# Substitutions in a nanobody against a Poaceae thioesterase domain-containing protein

The target was a thioesterase domain-containing protein from Poaceae: MAAKKPSAIDMAELDPVLHGVGFEMQEVSPSLLSGRLPVTERCCQPFKVLHGGVSALVAEGLASMGAHMASGYRRVAGVHLAINHFRSAALGDVVLARAVPVHLGRSTQVWEVKLWKMDPSEEGKKGPQISESRVTLLCNLPVPDNLHHAGDALKKYAAAPATSTPTSKL

The starting nanobody, numbered sequentially rather than by an antibody scheme: QLQLVESGGGLVQAGGSLRLSCTASGSVVVMGWFRQGPGKEREFVASINWAVGSIYYADSVKGRFTISRDNAKNTLYLQMNSLKSEDTAVYYCAAKPLRSVPTGKYHWGKGTRVTVSS

Here is the predicted structure of the unmutated complex.
């Protein structure tokens, strides 16, 4: 009984890098992104624990998508990521991720991304927290003329009724 | 292909005990038990992460069921005590194989039936 509610979201279209590590998006909105990461061999250090860099990759990816949506689909660029790793996740675990905005300024945004081990007793049930992070992004950057369509995949899924309801702009 | 062979099911009176066993044919990273009662969806019972030994139980069985393993025999056990009629179900051994490409999904045994009579 893998993921009980398979995502309608095509991760390869949305974010090829997160797709490459096996991340599965769930909620997509300018105020909340979430998903799950099955911890498989491709995510692990040689000794069967989740690579800390993969946790950071998830944090950066979710924050960047969130900032893109929250800025009205303007170009964003990550400028700082801080992450604290509290616990390991082992091969065979599932990691739950949740990203929310902390600050939505005109030129900068700050997003909080937390990861937990999933409790295997119930899909989506958070177990011990494995990391916390803050990601700072610039969000008033110009969009090059040839890249005005860069946000089209994200717009597609942010409007989907199977994800989350967008909250108000800040 | 990973194969999972369960045994130990049967008929038992309420308050009684049973011990289920499951042997895996290859290397695993998680093993556990799920069950499906009459007219119900399959539900989690208990699991062990083979890499680190973490053990998890569903609230409905906590304190009554004990999951354990024998690494040398690649075998998972479920000791079920103080059985109730609500525990009547087909019990499925489940495992995530070490070489689980692409998604780390559970592989399933054929199940063993447990009937608890009042």
């Amino acid at each position: 009984m893998a993921a009980k509610k398979p995502s309608a979201i095509d991760m390869a279209e949305l974010d090829p890098v997160l797709h490459g590590v096996g991340f599965e998006m769930q909620e997509v909105s300018p105020s909340l992104l979430s998903g799950r990461l099955p911890v498989t061999e491709r995510c692990c250090q040689p000794f069967k624990v989740l690579h800390g860099g993969v946790s950071a990759l998830v944090a950066e990816g979710l924050a960047s998508m969130g900032a893109h949506m929250a800025s009205g689909y303007r170009r964003v660029a990550g400028v700082h990521l801080a992450i604290n790793h509290f616990r390991s996740a082992a091969l065979g675990d599932v990691v739950l991720a949740r990203a929310v905005p902390v600050h939505l300024g005109r030129s900068t945004q700050v997003w909080e991304v937390k990861l937990w081990k999933m409790d295997p007793s119930e899909e989506g049930k958070k177990g011990p927290q494995i990391s916390e992070s803050r990601v700072t992004l610039l969000c008033n950057l110009p969009v090059p003329d040839n890249l005005h369509h860069a946000g089209d995949a994200l717009k597609k899924y942010a409007a989907a009724p199977a994800t989350s309801t967008p909250t108000s702009k800040l | 292909q990973l194969q999972l062979v369960e045994s130990g099911g049967g008929l038992v009176q309420a308050g009684g005990s049973l011990r289920l066993s499951c042997t895996a044919s290859g290397s695993v990273v998680v093993m556990g038990w799920f069950r499906q009662g009459p007219g119900k969806e399959r539900e989690f019972v208990a699991s062990i992460n083979w890499a680190v030994g973490s053990i998890y139980y569903a609230d409905s069985v906590k304190g009554r069921f004990t999951i354990s393993r024998d690494n040398a025999k690649n075998t998972l056990y479920l000791q079920m005590n103080s059985l109730k009629s609500e525990d009547t179900a087909v019990y499925y051994c489940a495992a995530k194989p070490l070489r689980s490409v692409p998604t780390g999904k559970y592989h399933w045994g054929k199940g063993t039936r447990v009937t608890v009579s009042s």

All structures and binding effects here were computed, and only experiments could confirm them.

## p.Val28Thr + p.Ser47Trp + p.Trp50Gly

This variant scored far below the starting design and could not be reliably placed on the target. Binder Ser47 had grazed target Pro120, while binder Val28 and Trp50 lacked steady contacts, so the contacts offered little explanation.

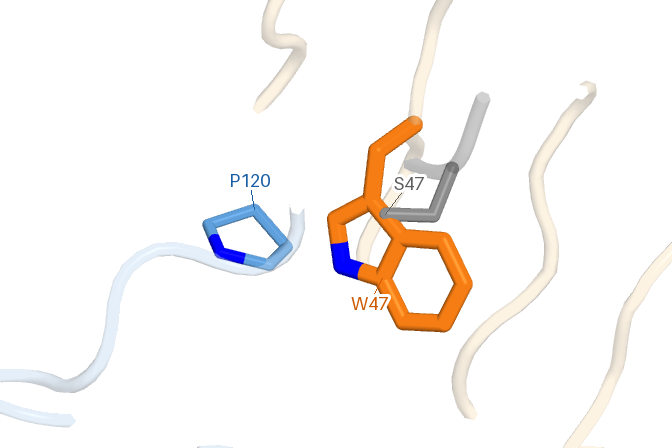
Position 47 (p.Ser47Trp) near target Pro120, with the old side chain gray, the new one orange and target residues blue. Each close-up shows one of several predicted models, with close polar atoms joined by dashes; the text goes by what most predictions agree on, which may be fewer bonds.

## p.Val28Thr + p.Ser47Trp + p.Ala51Val

These substitutions outperformed the start in silico, and the variant became the parent for subsequent changes. Binder Trp47 rested against target Pro120, a pairing that suits aromatic rings. Binder Ala51 had only brushed target Lys48 and Leu91, whereas valine settled against target Lys48 and Ala90. Binder Tyr56 also gained contact with target Asp119, while binder position 28 still had no steady partner.

Fuller packing probably helped, though no substitution was isolated. The previous variant shared two of these changes, so it may have suffered from a flexible glycine at binder position 50, the absence of Val51, or both.

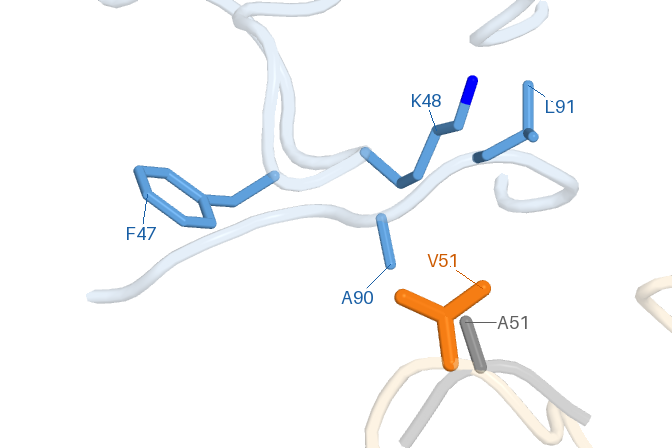
p.Ala51Val beside target Phe47, Lys48, Ala90 and Leu91.

## p.Val29Trp + p.Val30Leu + p.Tyr56Lys

The combination was computed to be strongly unfavorable, and its binding geometry was uncertain. The parent's Val29 and Val30 had lain against target Leu91 and Gly92, respectively, and its Tyr56 against target Asp119 and Pro120. Enlarging both valines may have crowded the target's Leu91 loop.

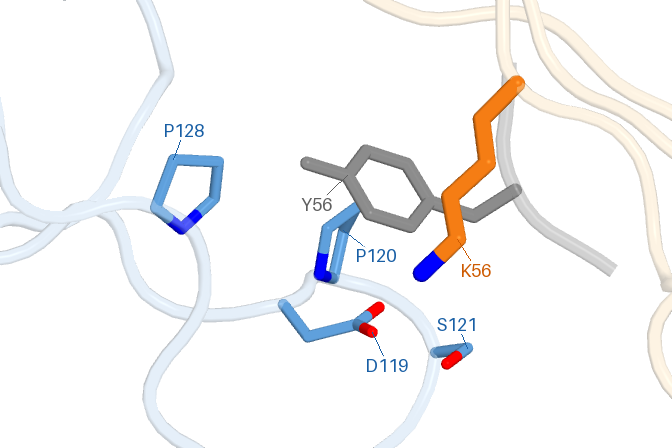
p.Tyr56Lys with target Asp119, Pro120, Ser121 and Pro128.

## p.Asn49Met + p.Tyr56Asp + p.Thr103Ala

This set greatly underperformed the parent in silico and yielded no dependable complex. Binder Asn49 had hydrogen-bonded to target Asp93 and the Leu91 backbone, which methionine's side chain cannot do. Binder Asp56 may also have repelled target Asp119. Binder Thr103 had only skimmed target Pro38.

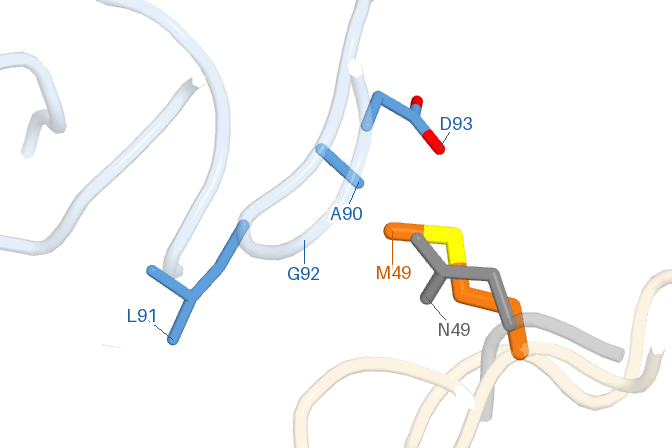
p.Asn49Met overlaid on the parent's pose, with target Ala90 through Asp93.

## p.Trp50Leu + p.Val51Ala + p.Pro97Ser

The variant scored above the parent and replaced it. Binder positions 50 and 97 had no steady contacts before or after, and binder Ala51 kept target Lys48 but lost Ala90.

Elsewhere, binder Leu98 gained target Glu41 and Leu91, and binder Val101 reached target Thr40, while binder Lys96 lost its packing and backbone hydrogen bond with target Gly92. A rearranged binder loop may explain the gain, but no single substitution could be credited.

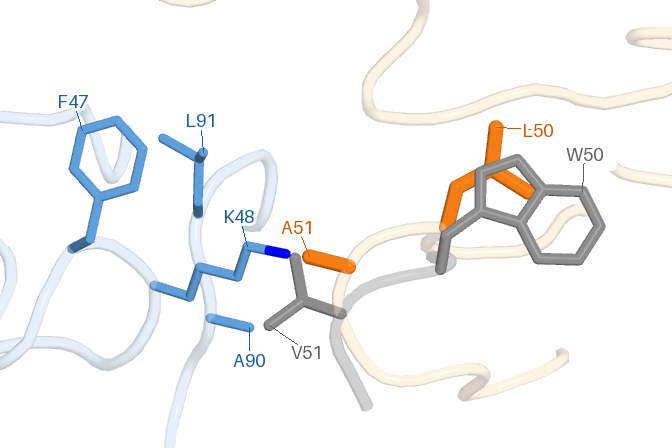
p.Val51Ala + p.Trp50Leu near target Phe47, Lys48, Ala90 and Leu91.

## p.Val30Tyr

Alone, p.Val30Tyr scored far below the parent and left the binder's placement unresolved. Binder Val30 had sat against target Gly92. Because glycine has no side chain, its partners approach the backbone closely, probably leaving too little room for a tyrosine ring.

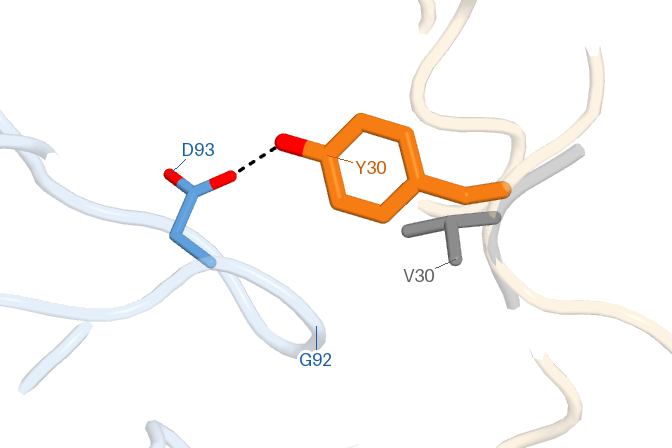
p.Val30Tyr beside target Gly92 and Asp93.

## p.Val29Tyr + p.Asn49Ser + p.Ala51Trp

Together these were computed to be highly unfavorable, with no trustworthy pose. Large rings replaced binder Val29 and Ala51, which had touched target Leu91 and Lys48, respectively. Crowding was plausible, and serine may have been too short to preserve the hydrogen bonds of binder Asn49.

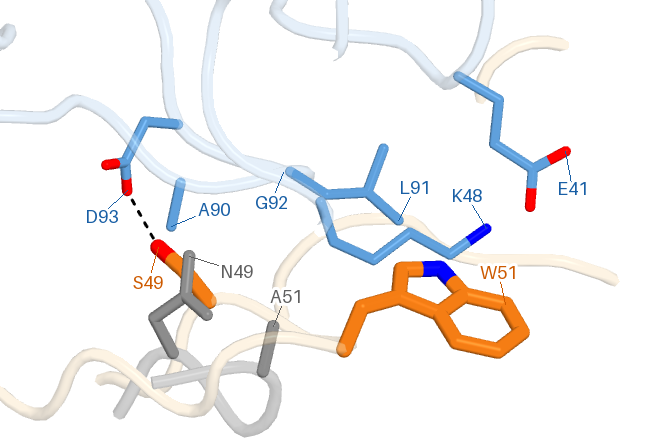
p.Asn49Ser + p.Ala51Trp with target Glu41, Lys48 and Ala90 through Asp93.

## p.Val29Tyr + p.Leu50Ala + p.Leu98Asp

In silico, this variant underperformed by a wide margin and found no convincing orientation. Binder Val29 and Leu98 had both touched target Leu91, while binder Leu50 had no steady partner. Binder Leu98 had also met target Glu41, so aspartate may have traded nonpolar contact for charge repulsion.

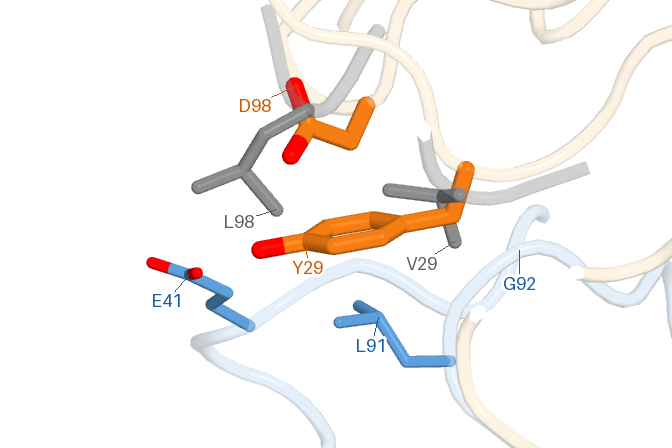
p.Leu98Asp + p.Val29Tyr near target Glu41, Leu91 and Gly92.

## p.Trp47Leu + p.Asn49Asp + p.Tyr56Lys

The result scored far below the parent, and its interface could not be modelled reliably. Binder positions 47 and 56 lost the rings that had met target Pro120. Aspartate at binder position 49 resembled asparagine in shape, but its negative charge probably suited target Asp93 poorly.

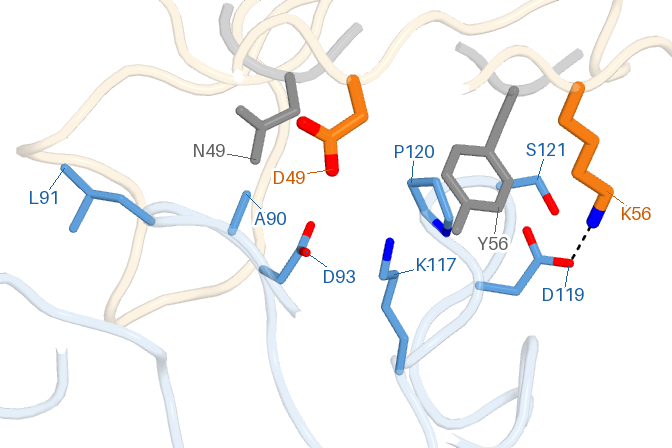
p.Tyr56Lys + p.Asn49Asp with target residues including Leu91, Asp93, Asp119 and Pro120.

## p.Tyr56Lys

By itself, p.Tyr56Lys scored about level with the parent, which was retained. Lysine kept tyrosine's contact with target Pro120 and formed a salt bridge with target Asp119. Such bridges often add little, since both charges must shed water. The larger losses in earlier variants carrying this substitution therefore probably involved their other changes.

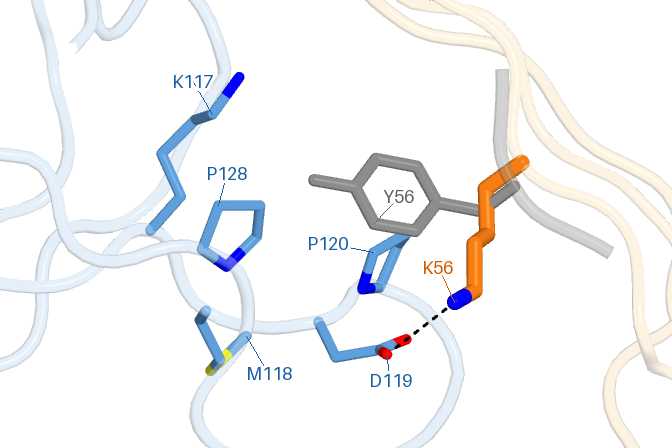
p.Tyr56Lys beside target Lys117 through Pro120 and Pro128.

## p.Asn49His + p.Tyr56Ile + p.Pro102Gln

This trio was computed to be very unfavorable, leaving its contacts uncertain. Histidine may not have matched the hydrogen-bond geometry of binder Asn49. The other changes also put at risk the packing of binder Tyr56 with target Asp119 and Pro120, and of binder Pro102 with target Thr40.

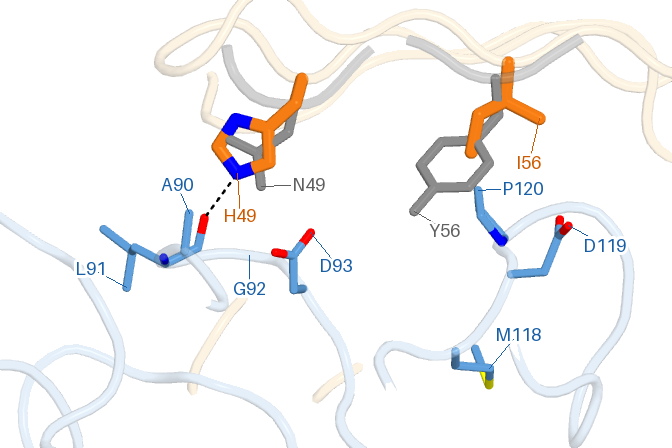
p.Asn49His + p.Tyr56Ile with target Ala90 through Asp93 and Met118 through Pro120.

## p.Asn49His + p.Tyr56Arg + p.Pro102Ile

This variant likewise scored far below the parent, without a credible binding mode. Since binder position 56 had tolerated a positive charge, the likelier causes were disturbed hydrogen bonds to target Leu91 and Asp93 or altered packing at target Thr40.

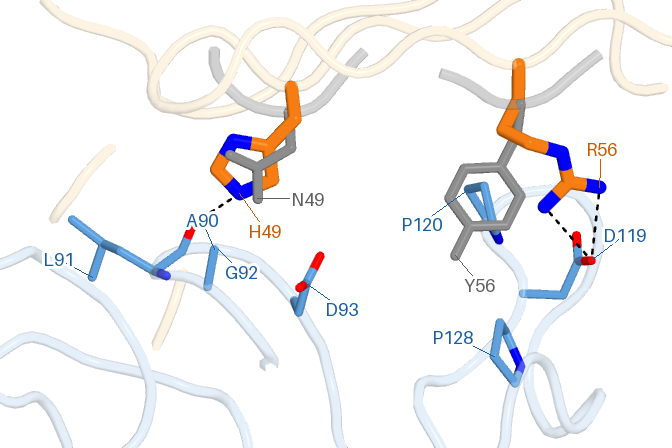
p.Asn49His + p.Tyr56Arg near target residues including Leu91, Asp93, Asp119 and Pro120.

## p.Trp47Arg + p.Tyr56Phe + p.Pro102Met

These substitutions heavily underperformed the parent in silico. Binder Arg47 kept target Pro120 and added a salt bridge to target Asp93, binder Met102 kept target Thr40, and binder Lys96 regained its hydrogen bond to the target Gly92 backbone. However, binder Phe56 held target Pro120 without Asp119, and binder Leu98 lost target Leu91. The new polar contacts apparently did not make up for the changed packing.

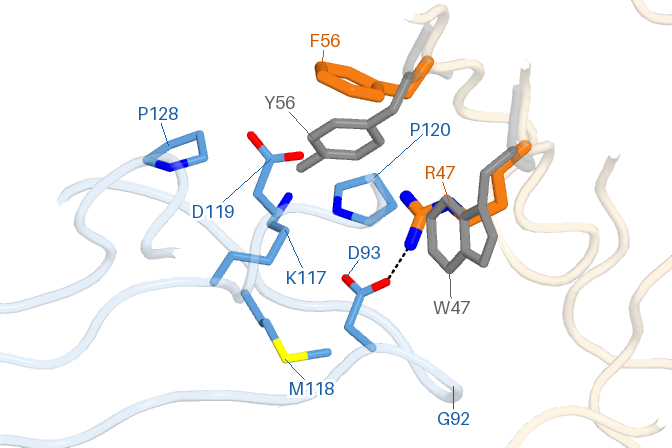
p.Tyr56Phe + p.Trp47Arg with target residues including Asp93, Asp119 and Pro120.

## p.Ala51Val

Restoring valine was computed to be favorable, and this variant became the parent. Binder Ala51 had touched only target Lys48, whereas valine also reached target Leu91. This isolated substitution earned the credit, probably because its extra methyl groups buried more nonpolar surface.

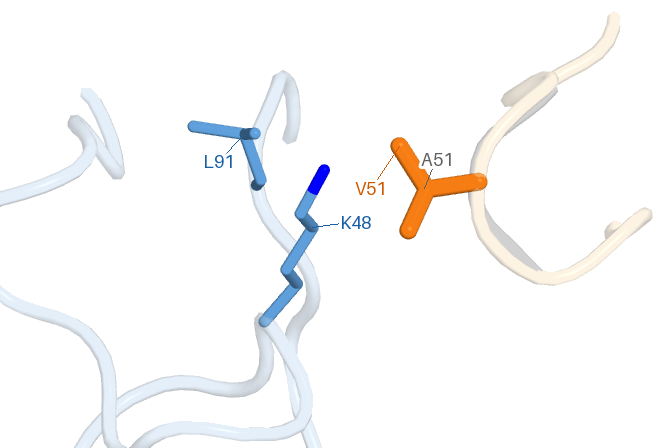
p.Ala51Val beside target Lys48 and Leu91.

## p.Val29Thr + p.Val30Ala + p.Asn49Arg

This combination scored far below the new parent and could not be positioned with confidence. It added polarity beside target Leu91, shortened the side chain facing target Gly92, and replaced the compact hydrogen-bonding binder Asn49 with a long arginine. Any of these could have contributed.

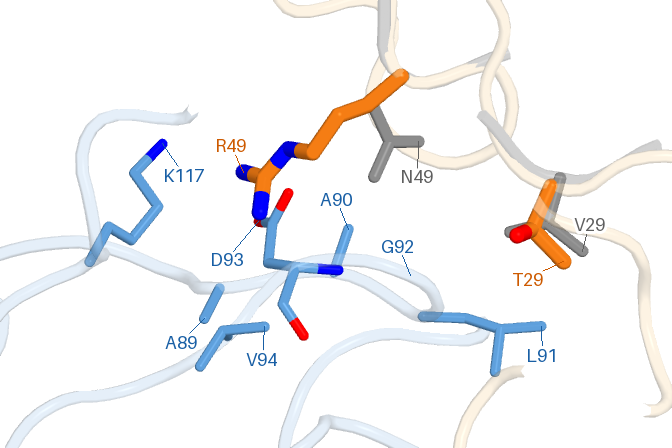
p.Asn49Arg + p.Val29Thr overlaid on the parent's pose, with target Ala89 through Val94 and Lys117.

## p.Pro102Leu

Leucine at binder position 102 underperformed proline in silico. Both touched target Thr40, so the contacts did not explain the difference. Proline restricts the backbone and may have held this binder loop in a useful shape.

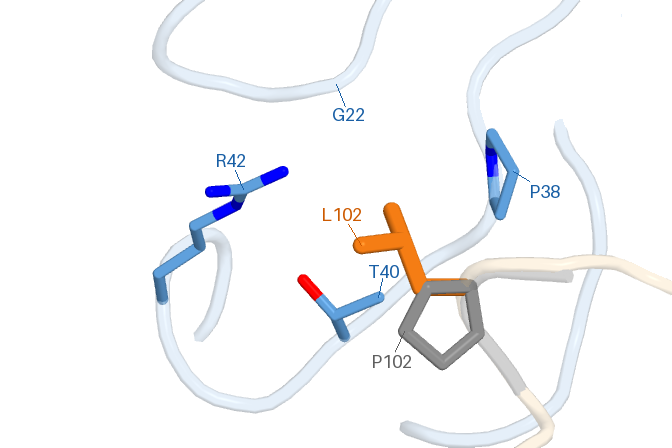
p.Pro102Leu near target Gly22, Pro38, Thr40 and Arg42.

## p.Val29Phe + p.Asn49Met + p.Tyr56Val

The computed effect was strongly unfavorable, and no reliable complex emerged. Methionine lacked the amide that had bonded to target Leu91 and Asp93. Phenylalanine may have crowded target Leu91, and valine may have fallen short of target Asp119 and Pro120.

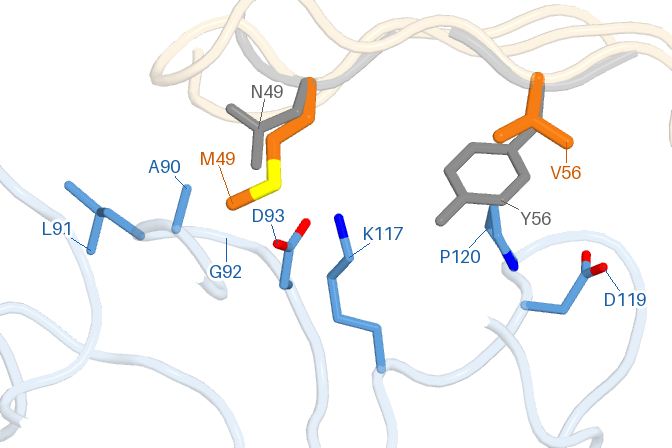
p.Asn49Met + p.Tyr56Val overlaid on the parent's pose, with target residues including Leu91, Asp93, Asp119 and Pro120.

## The resulting design

The best design carried p.Val28Thr + p.Ser47Trp + p.Trp50Leu + p.Ala51Val + p.Pro97Ser. It scored far above the start and had a confidently predicted interface.

Its sequence: QLQLVESGGGLVQAGGSLRLSCTASGSTVVMGWFRQGPGKEREFVAWINLVVGSIYYADSVKGRFTISRDNAKNTLYLQMNSLKSEDTAVYYCAAKSLRSVPTGKYHWGKGTRVTVSS

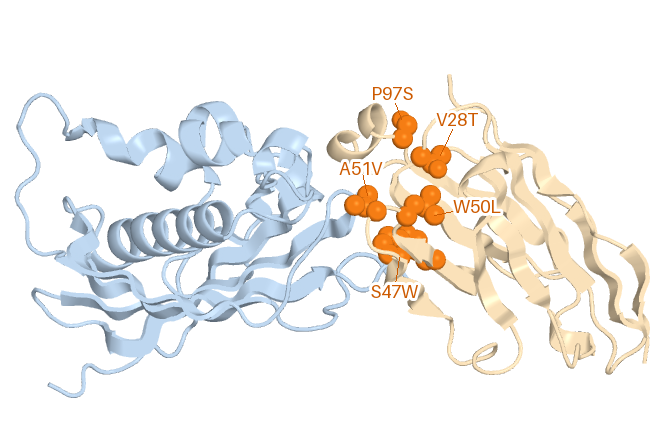
The final complex, with the target pale blue, the binder pale orange and side chains that differ from the start as orange spheres.

## What the predictions favored

At the target's Ala90 to Asp93 loop, the predictions favored compact nonpolar side chains around a hydrogen-bonding Asn49 on the binder. Binder Val29, Val30 and Val52 met target Leu91, Gly92 and Ala90, respectively. Binder Val51 spanned target Lys48 and Leu91 and was preferred to alanine.

Around target Pro120, the favored design used aromatic Phe44, Trp47 and Tyr56, although lysine was tolerated at binder position 56. Nonpolar binder Leu98, Val101 and Pro102 covered the patch around target Thr40 and Glu41.

The clearest things to avoid were tyrosine at binder position 30 and leucine at 102, each tested alone. Every variant that altered binder Val29 or Asn49 also scored far lower, though always with other substitutions present. Overall, the predictions favored preserved hydrogen bonds and snug packing, while variants with added salt bridges brought no computed gain.